Designing a minibinder against a diguanylate cyclase

An exposed beta strand poses a particular chemical problem: its backbone offers hydrogen bonds, but a partner must also accommodate the side chains around it. On this diguanylate cyclase from unclassified Acidobacteriota, those include hydrophobic groups, acids and several arginines.

The target sequence: MPAWNASGIPRVNTSRVKTVELREGDKIQVGDTVLKFVLLDDIEAKFHEEIRNRISYDQLTGLLTKESLYLALEMELTRCLRYALPLAVLMMDLDRFKAVNDTHGHLMGSHVLSEVGRLIRESIRTADVAARYGGEEFVAYLSETSLIGAAQAAERIRMAIAGQPFTLDGTNIPVTISIGIAACPEHGRDIRSLVGRADRALYRAKEAGRNRVCIETGA

The starting binder, 91 residues long: MIIMSIDMKELMKELAEENPGATEPEILQMAMEIMMEALKQGDIVLVEVPTKYAQSVLTYLEKSDERYVVEVDQGEGYILFTIERIPKSQY

Modelled complex:
Amino acid sequence: MPAWNASGIPRVNTSRVKTVELREGDKIQVGDTVLKFVLLDDIEAKFHEEIRNRISYDQLTGLLTKESLYLALEMELTRCLRYALPLAVLMMDLDRFKAVNDTHGHLMGSHVLSEVGRLIRESIRTADVAARYGGEEFVAYLSETSLIGAAQAAERIRMAIAGQPFTLDGTNIPVTISIGIAACPEHGRDIRSLVGRADRALYRAKEAGRNRVCIETGA
Amino acid sequence: MIIMSIDMKELMKELAEENPGATEPEILQMAMEIMMEALKQGDIVLVEVPTKYAQSVLTYLEKSDERYVVEVDQGEGYILFTIERIPKSQY
Repeated sequence: MPAWNASGIPRVNTSRVKTVELREGDKIQVGDTVLKFVLLDDIEAKFHEEIRNRISYDQLTGLLTKESLYLALEMELTRCLRYALPLAVLMMDLDRFKAVNDTHGHLMGSHVLSEVGRLIRESIRTADVAARYGGEEFVAYLSETSLIGAAQAAERIRMAIAGQPFTLDGTNIPVTISIGIAACPEHGRDIRSLVGRADRALYRAKEAGRNRVCIETGA
Repeated sequence: MIIMSIDMKELMKELAEENPGATEPEILQMAMEIMMEALKQGDIVLVEVPTKYAQSVLTYLEKSDERYVVEVDQGEGYILFTIERIPKSQY
């Protein structure tokens, strides 16, 4: 709920007030100026509530599904473009995950995925969104985040995963993740461009030896 | 293979000593130009940069006609960039 500080005591709908809960259409008088309270944030909040009602979660990882992430990302990207705010996308793959399943069985593989989902969620802010993109693939977008801020967040994710032994029934295995980054506006202004660019950077991370964060720079 | 290494903090210190009266932005620009020249000569260039200047490294790479793959390693108070030019045939 927005609050403002102005000279004199404001009036709402011609009544003098100290504190009041504002509603759409209320008129606020500050000195000689009359403002109409328009819930631009209310329209956005209703839109966000509708999105929240359509959001699905991957039960194993606790992260969003791919489809749900794209729905949320389209909304957030539109907002960031309108207000000239940066946004970043991370494309992430667990390194050599097939070998984990093949060597240690699918229960260990599922445990790794569940723990990776938790570590990703813990490594990003509340406003940021992460999803399970596919089998061992993950994606995130970082709201109002520059390219360097995204690199630092990606490094936190990578180091959290690399530094945690994954243990099930006394068996302890190392796991790493490779991450590619793209940012708006440097690498595109639509979802397809940003995801495509982050995916190319991810490919470069794997090609360079895995367990690393990469950016592909340049137009 | 030519591997080059730049310690951006030490480079800027040296540039400031060599250019009394230059402002911090001017020193940073000189350092970035040296980095870009190294990228013309080296196959791989490692750049250790204080965190507050790390965005400048990325900004200069984004301005180039060349594309680079940039590996990022977070250190305490600094970032290590490992930078390699992407051949135009791979664009």

Every structure and outcome here is a prediction, with no binding measurements behind it.

The binder's third strand pairs with the target strand running from Val213 to Thr217, and its third helix lies against Leu147 and Ile148. Throughout, residues numbered above 91 are the target's and the rest are the binder's. Each trial alters the parent sequence, meaning the best design so far.

The first trial combines Leu58Ser, Arg67Leu, Glu71Asp and Phe81Arg. Leu58 rests against Leu147, Ile148 and Ile215, while Arg67 contacts Gly218 and Ala219 near Arg197 and Arg200. Glu71 forms a salt bridge with Arg212, and Phe81 grazes Ile148. With these changes, the binder ends up binding far worse in the prediction, with no reliable placement. Lost hydrophobic contact is a plausible cause, though no single change can be blamed.

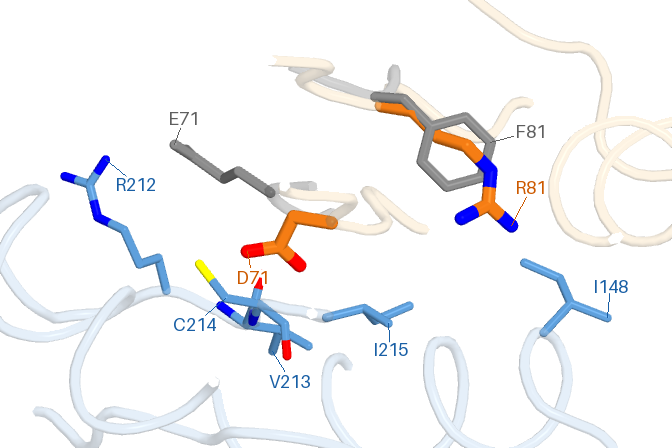
Glu71Asp and Phe81Arg overlaid on the parent pose near Ile148 and Arg212, with old side chains gray, new ones orange and target residues blue. In every panel, a dashed line is a polar contact in that particular model; some don't hold up in repeat predictions, and the text doesn't count them.

Gly42Ala alters a loop residue that makes no lasting contact with the target. Applied to this binder, it yields predicted binding about equal to the parent's. Alanine makes no steady contact either, and the change is not kept.

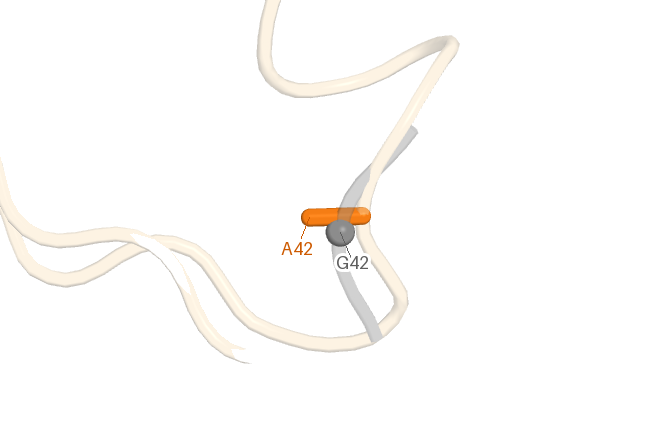
Gly42Ala, with no target residue close enough to draw.

Val70Thr changes a strand residue whose backbone pairs with Ile215. Given this change, the variant is expected to fall far short of the parent. The pairing survives, and Ser64 and Glu66 gain backbone bonds to Ala219. However, Leu61 loses its contact with Thr217, Tyr68 a hydrogen bond to Thr217, and Gln74 one to Glu155. Threonine has nearly valine's shape, so its polar hydroxyl may be what unsettles the fit.

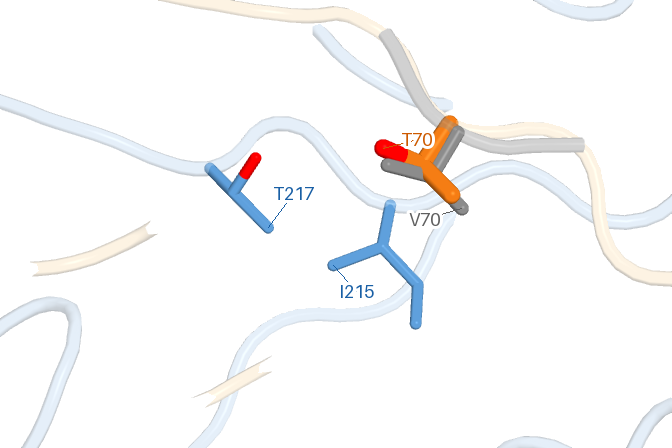
Val70Thr with the target's Ile215 and Thr217.

Next come Leu58Ala, Glu71Gln, Gln74Arg and Phe81Met. Leu58 and, lightly, Phe81 touch the hydrophobic patch around Ile148, Glu71 pairs with Arg212, and Gln74 hydrogen-bonds to Gln152 and Glu155. If these changes were made, binding would probably be badly compromised. No dependable complex emerges, perhaps because hydrophobic bulk and a salt bridge disappear together.

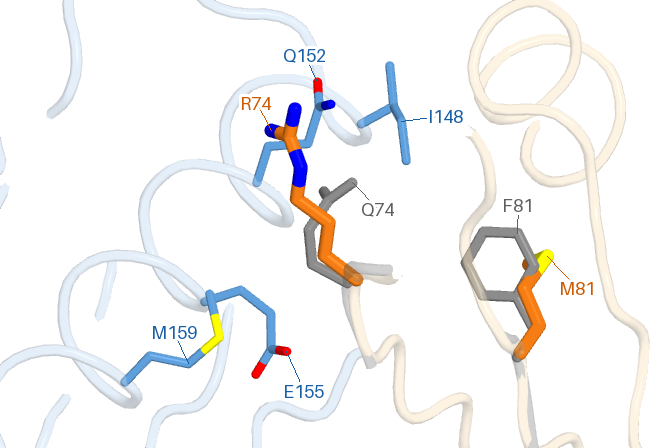
Gln74Arg and Phe81Met overlaid on the parent pose near Ile148, Gln152 and Glu155.

Glu62Lys replaces a helix residue that touches Glu186 and Thr217 and hydrogen-bonds to His187 and the Gly218 backbone. The result is predicted to be a much looser binder, with no well-defined position. A positive charge might seem welcome near Glu186, but lysine cannot accept hydrogen bonds as glutamate does, which may matter more.

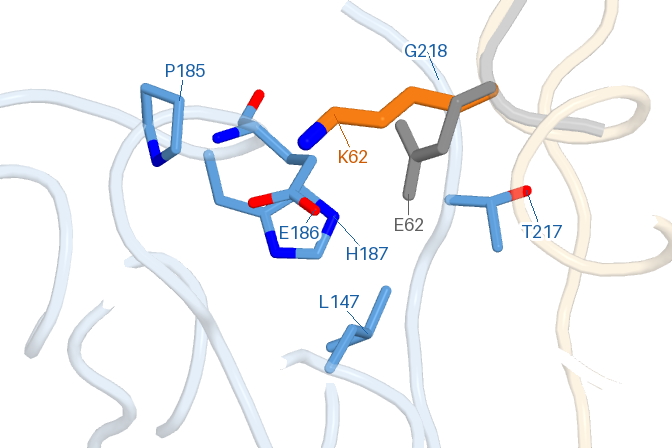
Glu62Lys overlaid on the parent pose beside Glu186, His187, Thr217 and Gly218.

The sixth trial makes Gln55Tyr, Val70Gln, Glu71Lys and Gln74Glu. Gln55 hydrogen-bonds to the Ile148 backbone, Val70 pairs with Ile215, Glu71 with Arg212, and Gln74 lies along Glu155. The modelled binder ends up binding far worse and finds no convincing pose. Lysine near Arg212 and glutamate near Glu155 could each bring repulsion.

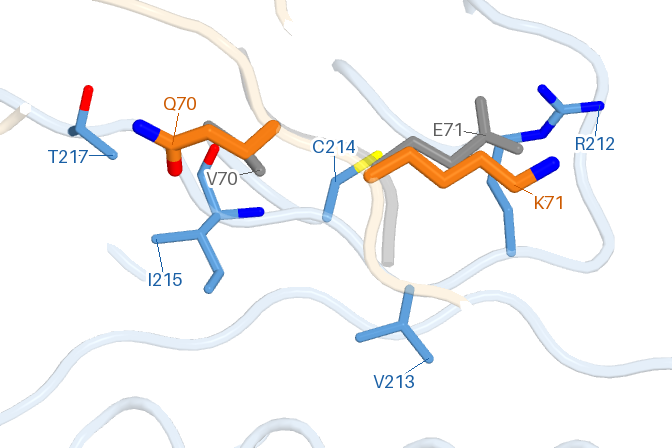
Glu71Lys and Val70Gln overlaid on the parent pose along Arg212 to Ile215.

Leu58Lys, Val69Asn, Val70Gln and Phe81Thr all replace nonpolar residues. Leu58 and Phe81 face Ile148, Val69 leans on Arg204 and Cys214, and Val70 pairs with Ile215. Together, the changes yield a much looser predicted binder whose placement is uncertain. Burying polar groups costs them their contact with water, a likely penalty here.

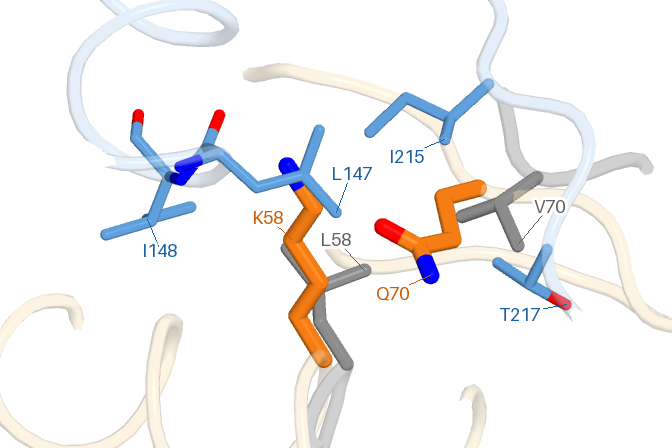
Leu58Lys and Val70Gln overlaid on the parent pose near Leu147, Ile148 and Ile215.

Another set is Leu61Ser, Val72Phe, Gln74Lys and Gln90Asn. Leu61 touches Thr217, and Val72 nestles among Ala151, Val213 and Ile215. Gln74 bonds to Gln152 and Glu155, and Gln90 to Arg204. This variant is expected to fall well short of the parent, and it has no trustworthy pose. Phenylalanine may crowd valine's niche, although the other changes could contribute.

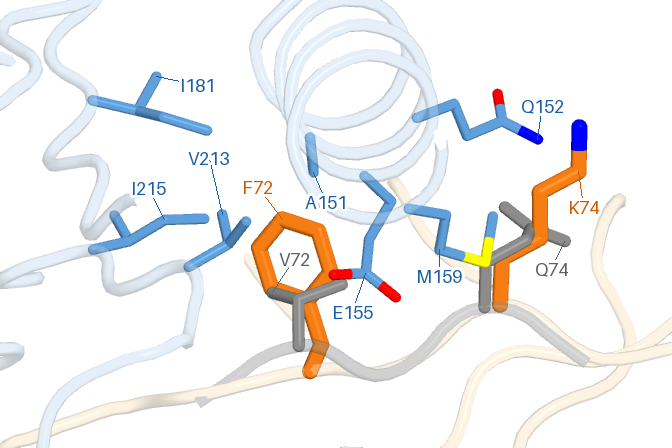
Val72Phe and Gln74Lys overlaid on the parent pose near Ala151, Glu155, Val213 and Ile215.

The ninth trial brings Ala54Glu, Leu58Glu, Val72Tyr and Gln74Val. Ala54 and Leu58 both meet Ile148, Val72 sits against Val213 and Ile215, and Gln74 reaches Gln152 and Glu155. With these substitutions, binding would probably suffer greatly. The model cannot place the binder with confidence, plausibly because two acids would now face a greasy surface.

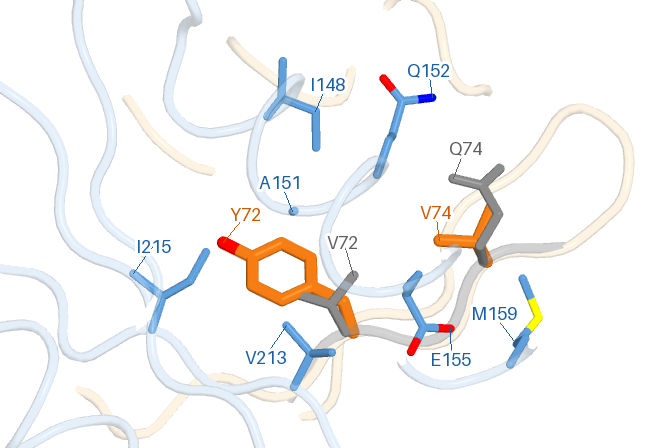
Val72Tyr and Gln74Val overlaid on the parent pose near Ala151, Gln152, Glu155 and Val213.

Leu58Ala is then evaluated alone, trimming the side chain that spans Leu147, Ile148 and Ile215. The result is a far looser binder by prediction, without a settled pose. Alanine is still nonpolar and suits a helix, so leucine's size and reach appear to be what count. This loss could be enough to explain the earlier set containing Leu58Ala.

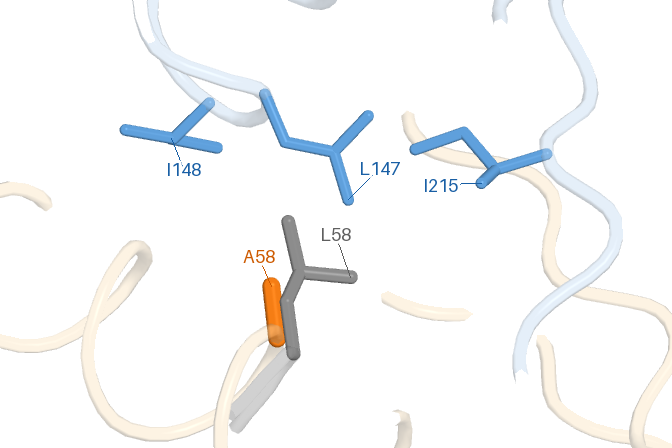
Leu58Ala overlaid on the parent pose with Leu147, Ile148 and Ile215.

Gln90Glu puts a charge on a residue near the binder's end that hydrogen-bonds to Arg204. The binder ends up with about the same predicted binding as before. Glutamate forms a salt bridge with Arg204, and its backbone bonds to Arg200, but water may compete well for such contacts on a loop. The parent sequence stays unchanged.

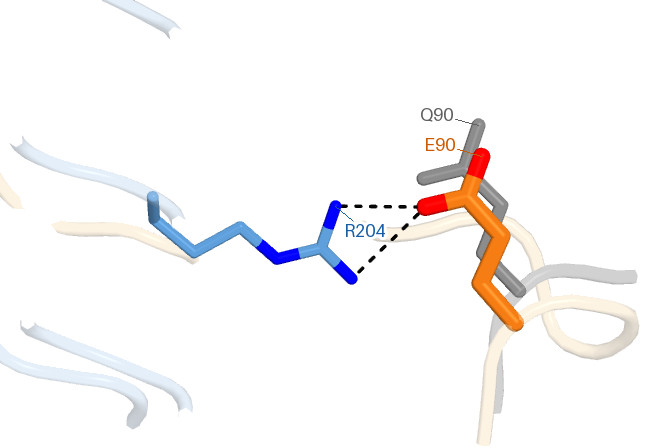
Gln90Glu with the target's Arg204.

Val72Ser changes the residue that pairs with the Val213 backbone and fits against Ala151, Val213 and Ile215. It yields a much looser binder in the model, with no reliable pose. Serine keeps the same backbone groups, so the likely losses are valine's hydrophobic contact and its preference for strands.

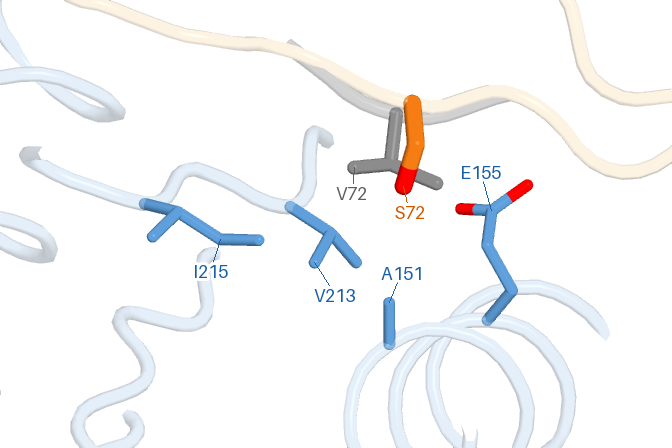
Val72Ser overlaid on the parent pose near Ala151, Val213 and Ile215.

Thr59Asp, Glu62Asn, Ile79Phe and Gln90Glu arrive together. Thr59 has no steady contact, Glu62 bonds to His187 and Gly218 beside Glu186, Ile79 touches Ile148 and Gln152, and Gln90 bonds to Arg204. Given these changes, the variant is expected to surpass the parent, and it becomes the new parent sequence.

Asn62 keeps both hydrogen bonds without a negative charge, Phe79 meets the same partners with a larger side chain, and Glu90 forms its salt bridge. Ser64 gains a backbone bond to Ala219. On the other hand, Asp59 puts an acid near Glu186, and Val72 loses touch with Ala151. Gln90Glu did little alone, so Asn62 or Phe79 may be responsible, but neither is tested separately.

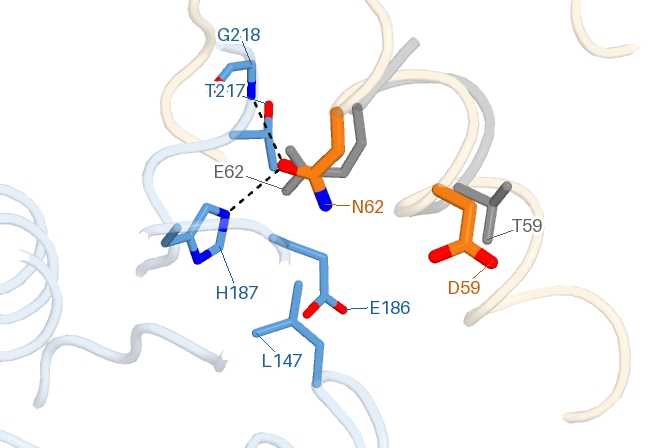
Glu62Asn and Thr59Asp near Glu186, His187, Thr217 and Gly218.

Ser64Gly removes the side chain from the loop residue now bonded to Ala219. If this change were made, binding would probably be about the same. Glycine keeps the bond, which needs only backbone atoms, and the change is not carried forward.

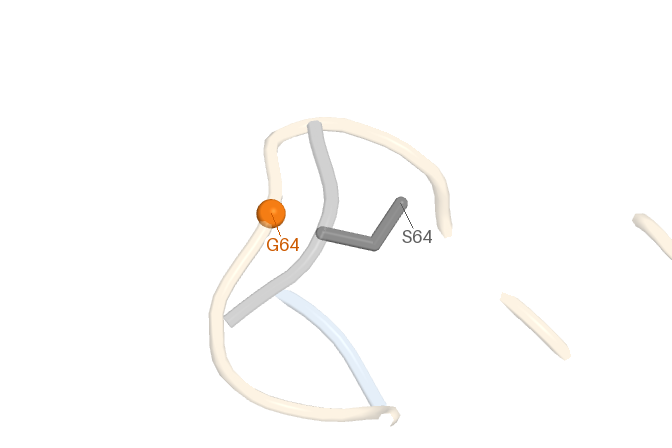
Ser64Gly, with no target residue close enough to draw.

Asp73Arg reverses the charge of a strand residue that sits near the like-charged Glu155. The result is predicted to bind more tightly, and it becomes the parent sequence. Arg73 lies against Arg158 and hydrogen-bonds to the Asn211 backbone, while Ser64 loses its bond to Ala219. The new contacts and relief from Glu155 seem to outweigh having Arg158 and Arg212 as positive neighbors.

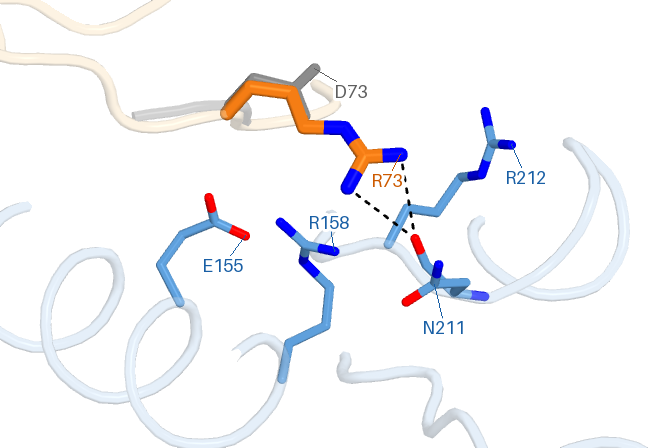
Asp73Arg among Glu155, Arg158, Asn211 and Arg212.

The next combination is Ala54Tyr, Glu66Pro, Arg67Glu and Glu90Lys. Ala54 touches Ile148, Glu66 brushes Thr217 and Gly218, Arg67 bonds to Ala219 near Arg197 and Arg200, and Glu90 pairs with Arg204. The binder ends up far worse in predicted binding, with no clear pose. Glu67 ought to suit the nearby arginines, but tyrosine may crowd Ile148, proline may distort the loop, and lysine may repel Arg204.

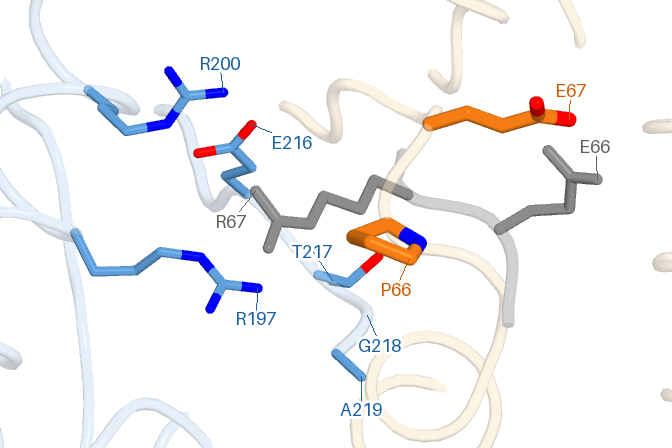
Arg67Glu and Glu66Pro overlaid on the parent pose near Arg197, Arg200 and Thr217 to Ala219.

Arg67Leu, Val69Tyr, Gln74Tyr and Phe81Tyr follow. Arg67 contacts Gly218 and Ala219, Val69 meets Arg204 and Cys214, Gln74 lies along Glu155, and Phe81 now rests on Ile148. These changes yield a much looser predicted binder, although it still docks.

Leu67 touches Glu216, Gly218 and Ala219, Tyr69 trades Cys214 for Glu216, and Tyr74 bonds to Gln152. Ser64 and Glu66 bond to Ala219, and Glu84 pairs with Arg204. Yet Tyr81 only grazes Ile148, Leu58 leaves Ile215, Leu61 leaves Thr217, and Gln55 loses a bond to Ser146 that the parent makes. As with Val70Thr, gains at the edge apparently fail to repay losses along the helix.

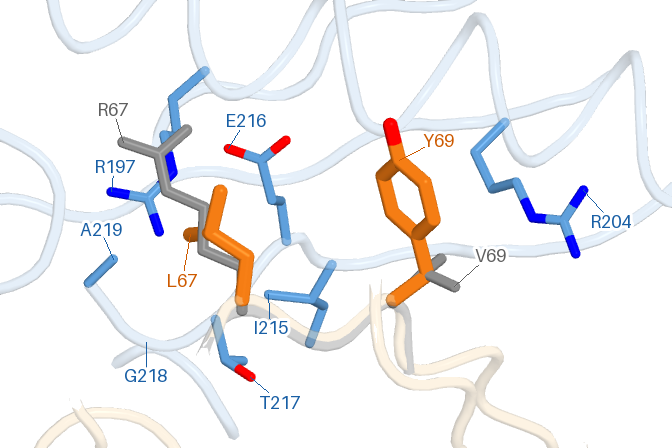
Arg67Leu and Val69Tyr near Arg197, Arg204 and Glu216 to Ala219.

Val72Arg replaces the valine tucked against Val213 and Ile215. Given this change, the variant is expected to fall far below the parent, and it has no credible pose. Along with serine and the sets containing aromatic rings, this suggests a niche suited to a compact, nonpolar side chain.

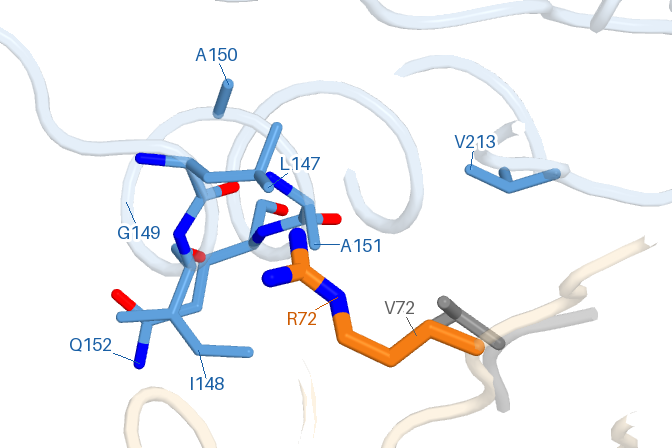
Val72Arg overlaid on the parent pose near Leu147, Ile148, Ala151 and Val213.

The best design overall carries Thr59Asp, Glu62Asn, Asp73Arg, Ile79Phe and Gln90Glu. It is predicted to bind better than the start, with a confidently modelled interface.

The final sequence: MIIMSIDMKELMKELAEENPGATEPEILQMAMEIMMEALKQGDIVLVEVPTKYAQSVLDYLNKSDERYVVEVRQGEGYFLFTIERIPKSEY

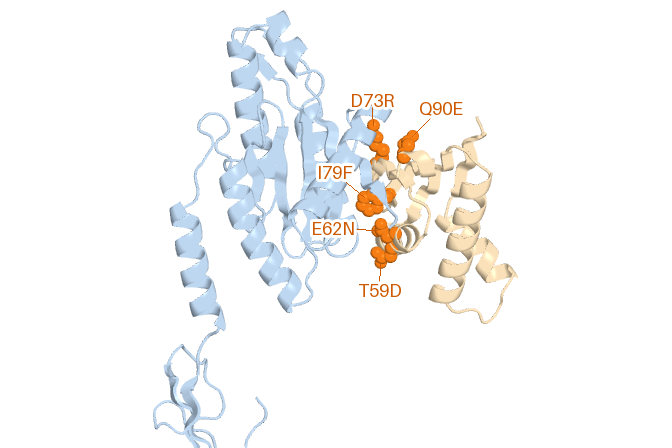
The final complex, with the target pale blue, the binder pale orange and side chains that differ from the start as orange spheres.

For this target, the predictions favor backbone pairing through binder positions 68, 70 and 72, backed by closely fitting hydrophobic side chains. Leucine at 58 spans Leu147, Ile148 and Ile215, and valine is preferred at 70 and 72. Ala54, Phe79 and Phe81 also cover Ile148, though their individual value is untested.

Around that center, the favored design has a side chain at 62 that can hydrogen-bond to His187 and Gly218, glutamate at 71 facing Arg212, and arginine at 73 reaching Arg158 and Asn211. Positions 42, 64 and 90 tolerate the modest single changes tried. The predictions argue against shrinking Leu58, making 70 or 72 polar, placing lysine at 62, and trading the helix's contacts for extra bonds at the rim.